Designing a minibinder for CcgAII

The target is the CcgAII protein of Enterobacteriaceae: MSDTVLDNNLRTQFNDISKRIMPMCGLIYELYQQRFSVEIDSVIDALPIAEREFALELARNEFDYLSLSERETQIQDFREDGLCSHGLDPDCCPCGCGM

The starting binder has 82 residues: QKKKKKKKKKKKRLKKRLEKELEFVKKQDPENAKKAEEFIEYMKKNGPKGDLEKIAEEQFPELSREMKAVLKKAIRVLIEED

Predicted starting complex, target first:
């Protein structure tokens, strides 16, 4: 598959995923970024190995993708600040992350 | 000293992430984007002096609970000193 065709197909697919996920996340960017990145992991895992690095670079550079380890680090950083996994005060998180 | 350097790097990452968070809020609720900016500006000027939750309820009743929760995080990062 040529790089131009691969690029166009990936952009279409990533944009379609973004449009589906975005209305489900309300106003919480980290929830969107986390959910979007999980979907991107699935897309990349289904790609031929030769295409994966290109897809990862596109996702990171233009779609705010975070890898699993990067998401785990982000959540740990939030936890150290007393925040929920979405970066909000647990008592105020709309997802019910409070006690 | 190692904890101080780590804290400064973390603060930089938090401010950069905050820009993404505010951009997302405005994208997801454009009808209230202007009022959200007004809330942030009010709290930057008056935040240390008042009860943020009470002021938010009295002066910005049109902002949803979710919006206020996200904006409180942003205000804390923008106002707090090292």
């Amino acid at each position: 598959m040529s790089d131009t065709v691969l690029d166009n197909n990936l952009r279409t697919q990533f944009n379609d995923i973004s449009k589906r996920i975005m209305p489900m996340c309300g106003l919480i960017y980290e929830l969107y970024q986390q959910r979007f990145s999980v979907e991107i992991d699935s897309v990349i895992d289904a790609l031929p190995i030769a295409e994966r690095e290109f897809a990862l670079e596109l996702a990171r550079n233009e779609f705010d993708y975070l890898s699993l380890s990067e998401r785990e680090t982000q959540i740990q950083d939030f936890r150290e600040d007393g925040l929920c996994s979405h970066g909000l005060d647990p008592d105020c998180c709309p997802c019910g992350c409070g006690m | 000293q190692k904890k101080k350097k780590k804290k400064k790097k973390k603060k930089k990452r938090l401010k950069k992430r905050l820009e993404k968070e505010l951009e997302f809020v405005k994208k997801q609720d454009p009808e209230n984007a202007k009022k959200a900016e007004e809330f942030i500006e009010y709290m930057k000027k008056n935040g240390p002096k008042g009860d943020l939750e009470k002021i938010a309820e009295e002066q910005f009743p049109e902002l949803s609970r979710e919006m206020k929760a996200v904006l409180k995080k942003a205000i804390r990062v923008l106002i707090e000193e090292d």

Every structure and effect on binding here is a model's prediction, presumably a reasonable guess, but not a measurement.

1. We begin with G47L+E66D. The binder's G47, in a loop, has no steady target contact, while its E66, in helix 4, packs against the target's G26, L27 and P94 and hydrogen-bonds to the L27 backbone. Predicted binding is essentially unchanged, so the starting design remains the incumbent. L47 makes no lasting contact, D66 keeps only P94, and the binder's K10 loses its salt bridge to the target's E80.

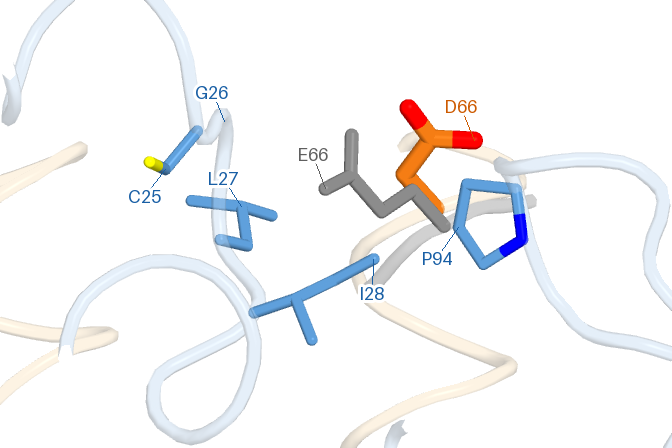
E66D near target residues G26, L27 and P94, with the old side chain gray, the new one orange and the target's residues blue. Dashes in these pictures mark polar contacts in a single prediction; only those that persist from model to model count as bonds in the text.

2. Next, E66A removes the carboxylate and most of the side chain lying against the target's G26, L27 and P94. Predicted affinity is far lower, and the model cannot place the binder with confidence. Alanine probably offers too little for either the packing or the hydrogen bond.

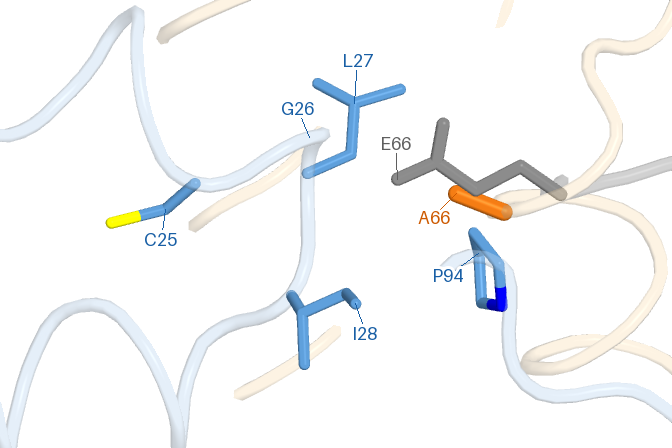
E66A with target residues G26, L27 and P94.

3. K20Y changes a helix 1 lysine that rests on the target's Y29 and forms a salt bridge with its D64. Predicted binding is greatly reduced, with no reliable docking. A rigid, neutral ring may fit poorly where a flexible, positive chain lay.

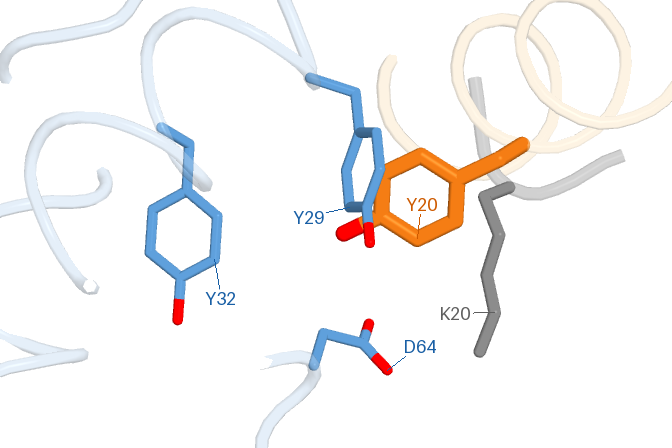
K20Y laid onto the earlier pose, beside target residues Y29, Y32 and D64.

4. E66K+A69E reverses the charge beside the target's L27 and adds an acid where the binder's A69 touches the target's C92. The result is a much lower predicted affinity and an uncertain placement. Lysine cannot accept a hydrogen bond, and glutamate may crowd C92, but either mutation could be responsible.

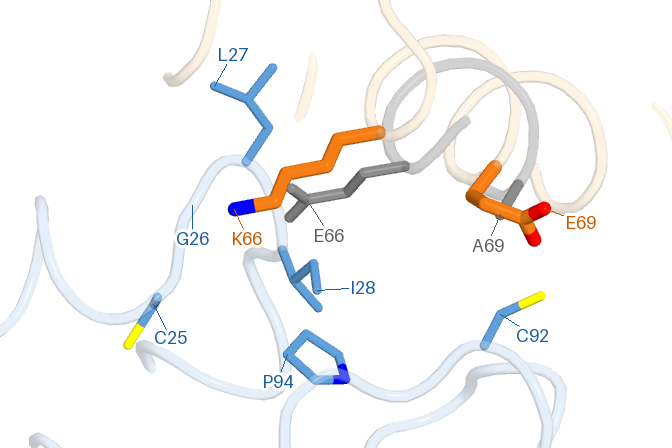
E66K+A69E with target residues L27, C92 and P94.

5. K72T alters a helix 4 residue that only grazes the target's C92. Predicted binding is sharply reduced, and no convincing complex forms. So faint a contact hardly explains this, although threonine's branched side chain may suit the helix less well.

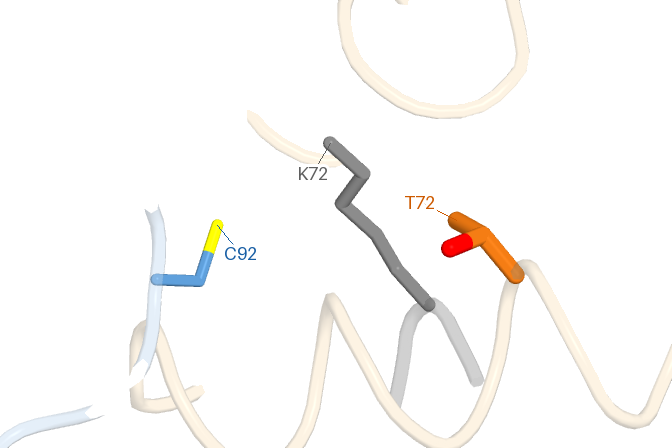
K72T beside the target's C92.

6. F24L+K72E pairs another change next to the target's C92 with one in helix 1, where the binder's F24 nestles among the target's M22, L27, I28, Y29 and Y32. Predicted affinity is far lower, without a dependable binding position. Leucine may underfill this hydrophobic patch, though the two mutations cannot be separated.

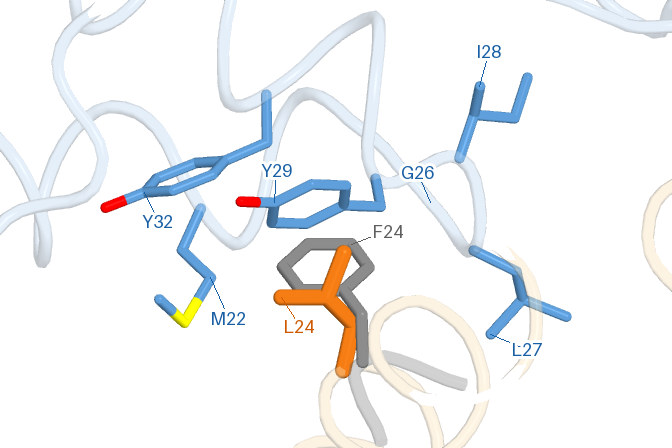
F24L laid onto the earlier pose, among target residues M22, L27, I28, Y29 and Y32.

7. Now consider R65A+K73R, both in helix 4. The binder's R65 has no lasting target contact; its K73 forms a salt bridge with the target's E30, packs on G87 and hydrogen-bonds to that glycine's backbone. Predicted binding is about the same, and the incumbent stays. R73 preserves both G87 contacts but not the salt bridge, while A65 makes no steady contact.

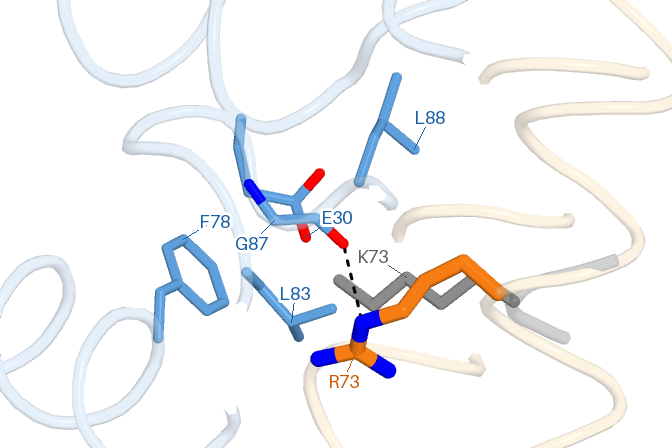
K73R with target residues E30, G87 and L88.

8. K20E+E66G puts an acid in place of the lysine paired with the target's D64 and removes the side chain against its L27. Predicted binding is heavily reduced, and the docking is uncertain. Repulsion from D64, lost packing and a helix loosened by glycine are all plausible causes.

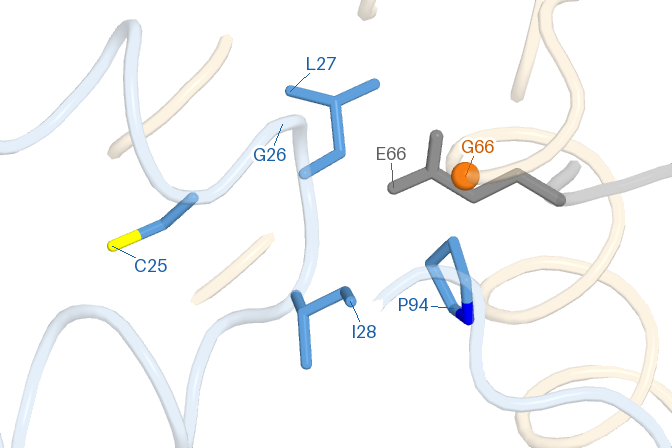
E66G with target residues G26, L27 and P94.

9. In K10Q+A56L, the binder's K10, in helix 1, starts with salt bridges to the target's E80 and D81, and its A56, in helix 3, has no steady contact. Predicted binding is improved, and this design becomes the incumbent. Q10 packs on D81 and hydrogen-bonds to its backbone, while L56 stays off the interface. The binder's Q28 gains the target's L27, its E66 loses G26, and its K73 loses the E30 salt bridge. Glutamine may fit better here, or leucine may steady the fold; neither is tested alone.

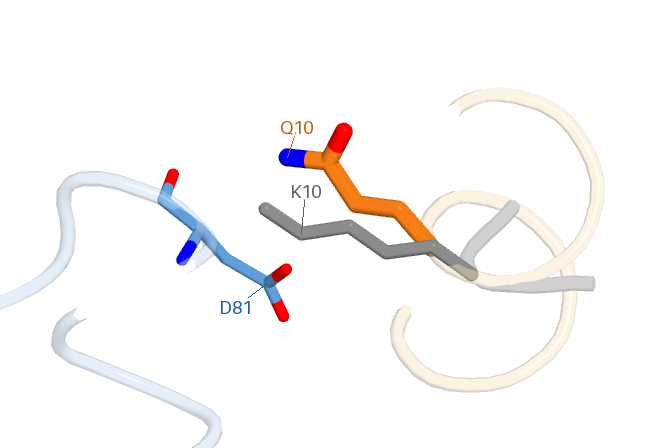
K10Q beside the target's D81, with the old binder laid onto the new pose.

10. On this new background, F24W enlarges the ring that sits among the target's M22, L27, I28, Y29 and Y32. Predicted affinity is much lower. W24 adds a hydrogen bond to the target's G26 backbone but loses I28, and the binder's Q28 no longer packs on L27. The larger ring probably cannot seat itself as snugly.

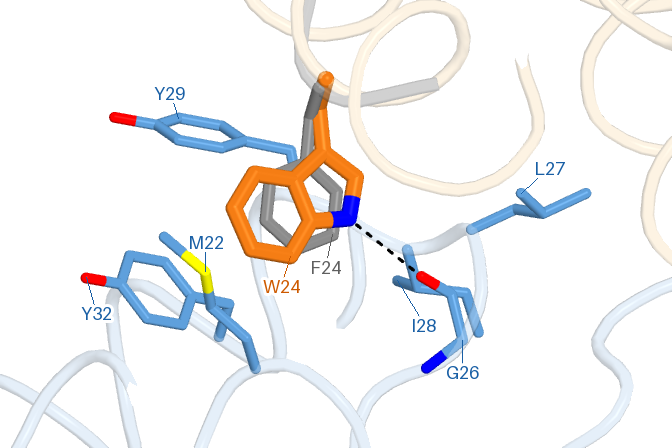
F24W among target residues M22, G26, L27, I28, Y29 and Y32.

11. K73R now appears alone, replacing a lysine that hydrogen-bonds to the target's G87 backbone. Predicted binding is strongly reduced. R73 keeps that bond and reaches the target's L83, but the binder's R17 loses its hydrogen bond to Q33, and its K27 and Q28 lose contacts with M22. In this background, the bulkier arginine may shift the binder and loosen helix 1's hold.

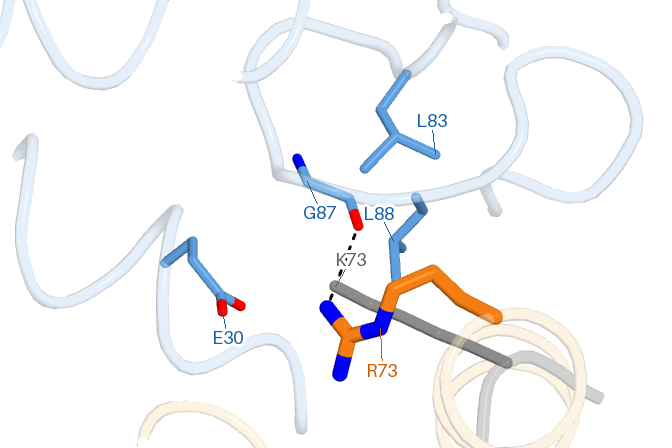
K73R with target residues L83, G87 and L88.

12. F24I puts a branched aliphatic side chain in place of the ring against the target's M22, L27, I28, Y29 and Y32. Predicted affinity is far lower, and the binder has no well-defined placement. Together with the tryptophan result, this suggests that the patch needs phenylalanine's shape as well as its hydrophobicity.

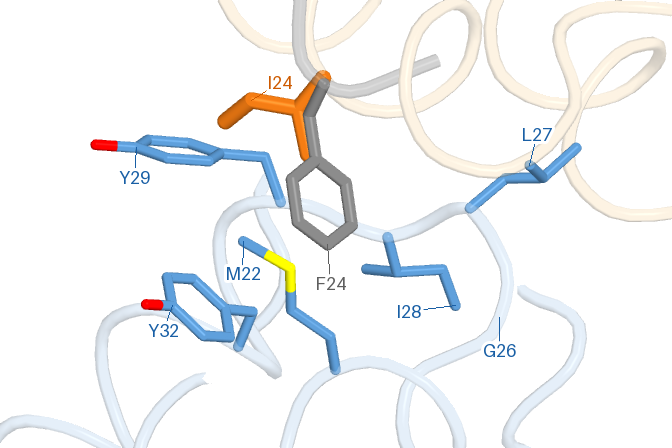
F24I laid onto the earlier pose, among target residues M22, L27, I28, Y29 and Y32.

13. Q28D changes a helix 1 glutamine that packs on the target's M22 and L27 and hydrogen-bonds to the backbones of M22 and G26. Predicted binding is greatly reduced, with no trustworthy docking. Aspartate is shorter and lacks the amide donor, so it probably cannot maintain those bonds.

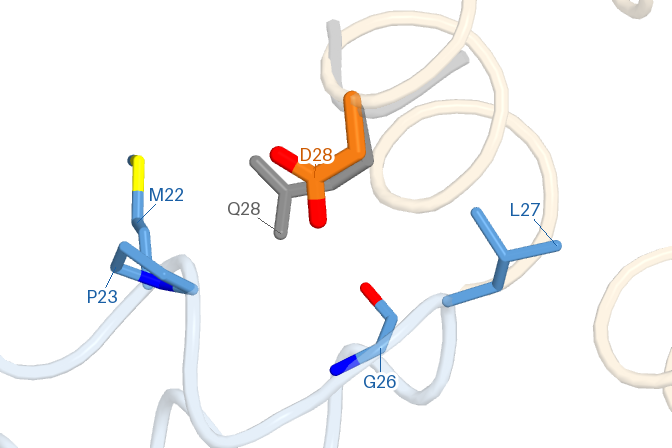
Q28D laid onto the earlier pose, near target residues M22, G26 and L27.

14. E66D, this time alone, shortens the glutamate that hydrogen-bonds to the target's L27 backbone and packs on L27 and P94. Predicted affinity is higher, and the design takes over as incumbent. D66 retains these contacts and adds the target's I28. The binder's L14, D29 and A69 also gain packing on the target's D81, L27 and P94, respectively. The shorter acid may let the surfaces settle closer. Since design 1 showed no gain, the benefit seems to depend on the accompanying residues.

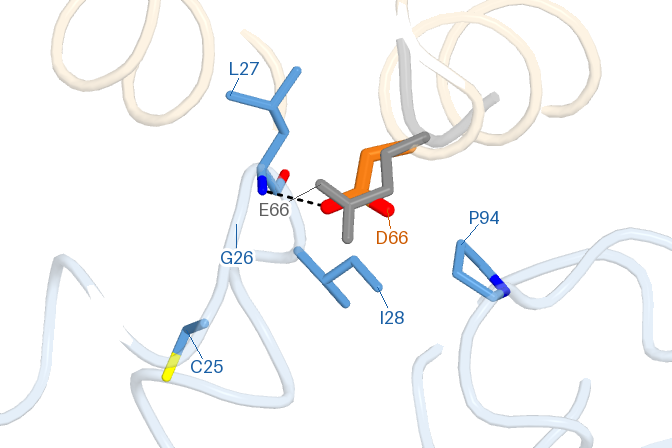
E66D with target residues L27, I28 and P94.

15. With D66 in place, we revisit K73R. The binder's lysine now packs on the target's G87 and L88 and hydrogen-bonds to the G87 backbone. Predicted binding is reduced. Arginine keeps all these contacts, but the binder's L14 and R76 lose their hold on the target's D81, and its D29 loses L27. Again, the cost appears to arise elsewhere in the interface.

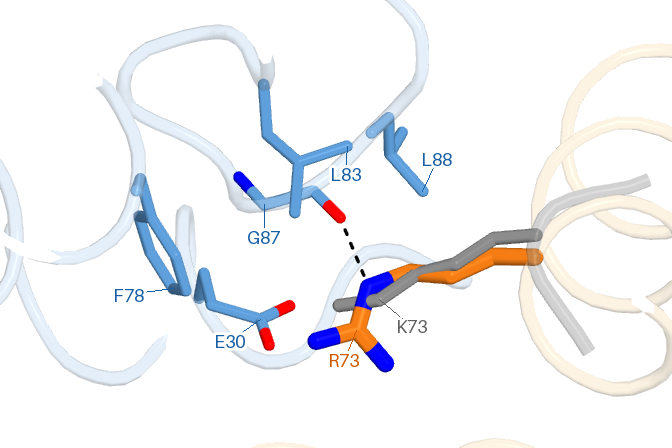
K73R with target residues L83, G87 and L88.

16. E21Q neutralizes a helix 1 glutamate that packs on the target's Y29 and E30, close to E30's like charge. Predicted affinity is much lower. Q21 instead hydrogen-bonds to the target's L27 and Y29 backbones; the binder's Q28 gains packing on M22, but its L14 loses D81 and its D29 loses L27. The new bonds may come at the expense of the overall fit.

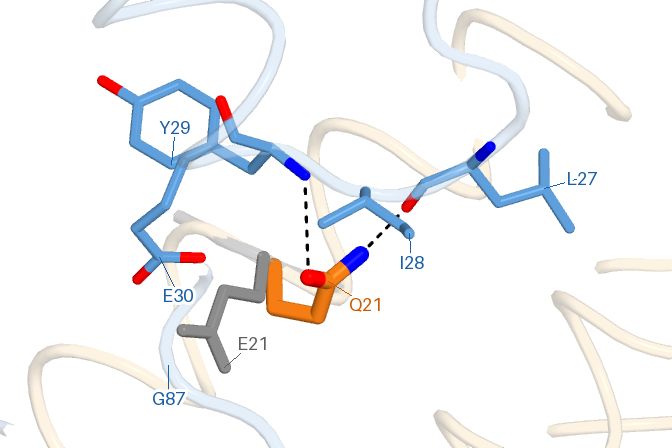
E21Q with target residues L27, Y29 and E30.

The best design is number 14, carrying K10Q+A56L+E66D, with a confidently modelled interface and a predicted affinity far higher than at the start: QKKKKKKKKQKKRLKKRLEKELEFVKKQDPENAKKAEEFIEYMKKNGPKGDLEKILEEQFPELSRDMKAVLKKAIRVLIEED

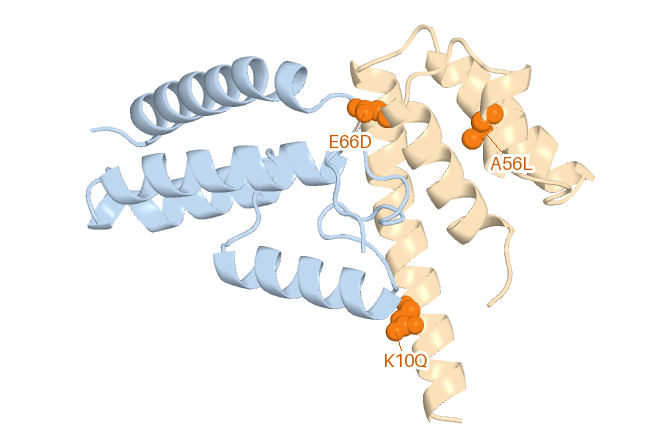
The final complex, with the target pale blue, the binder pale orange and side chains that differ from the start as orange spheres.

So what does CcgAII want from a binder? The predictions favor an interface carried by helices 1 and 4. In helix 1, they favor phenylalanine at 24 for the target's hydrophobic patch around L27 and Y29, glutamine at 28 for the nearby backbone, and K20 and E21 against Y29. The binder's R13 and R17, never varied, pair with the target's acidic D77, D81 and E30, while Q10, introduced together with L56, also meets D81. In helix 4, they favor an acid at 66 for the target's L27 backbone, preferably aspartate once Q10 and L56 are present, along with lysines at 72 and 73 by the target's C92 and G87.

The predictions argue against resizing F24, stripping the side chain from 66, and introducing Y20, D28 or T72, while R73 never brings a gain. They also caution against judging a mutation by local chemistry alone: Q21 removes an apparent charge clash and W24 adds a hydrogen bond, yet both greatly reduce predicted binding.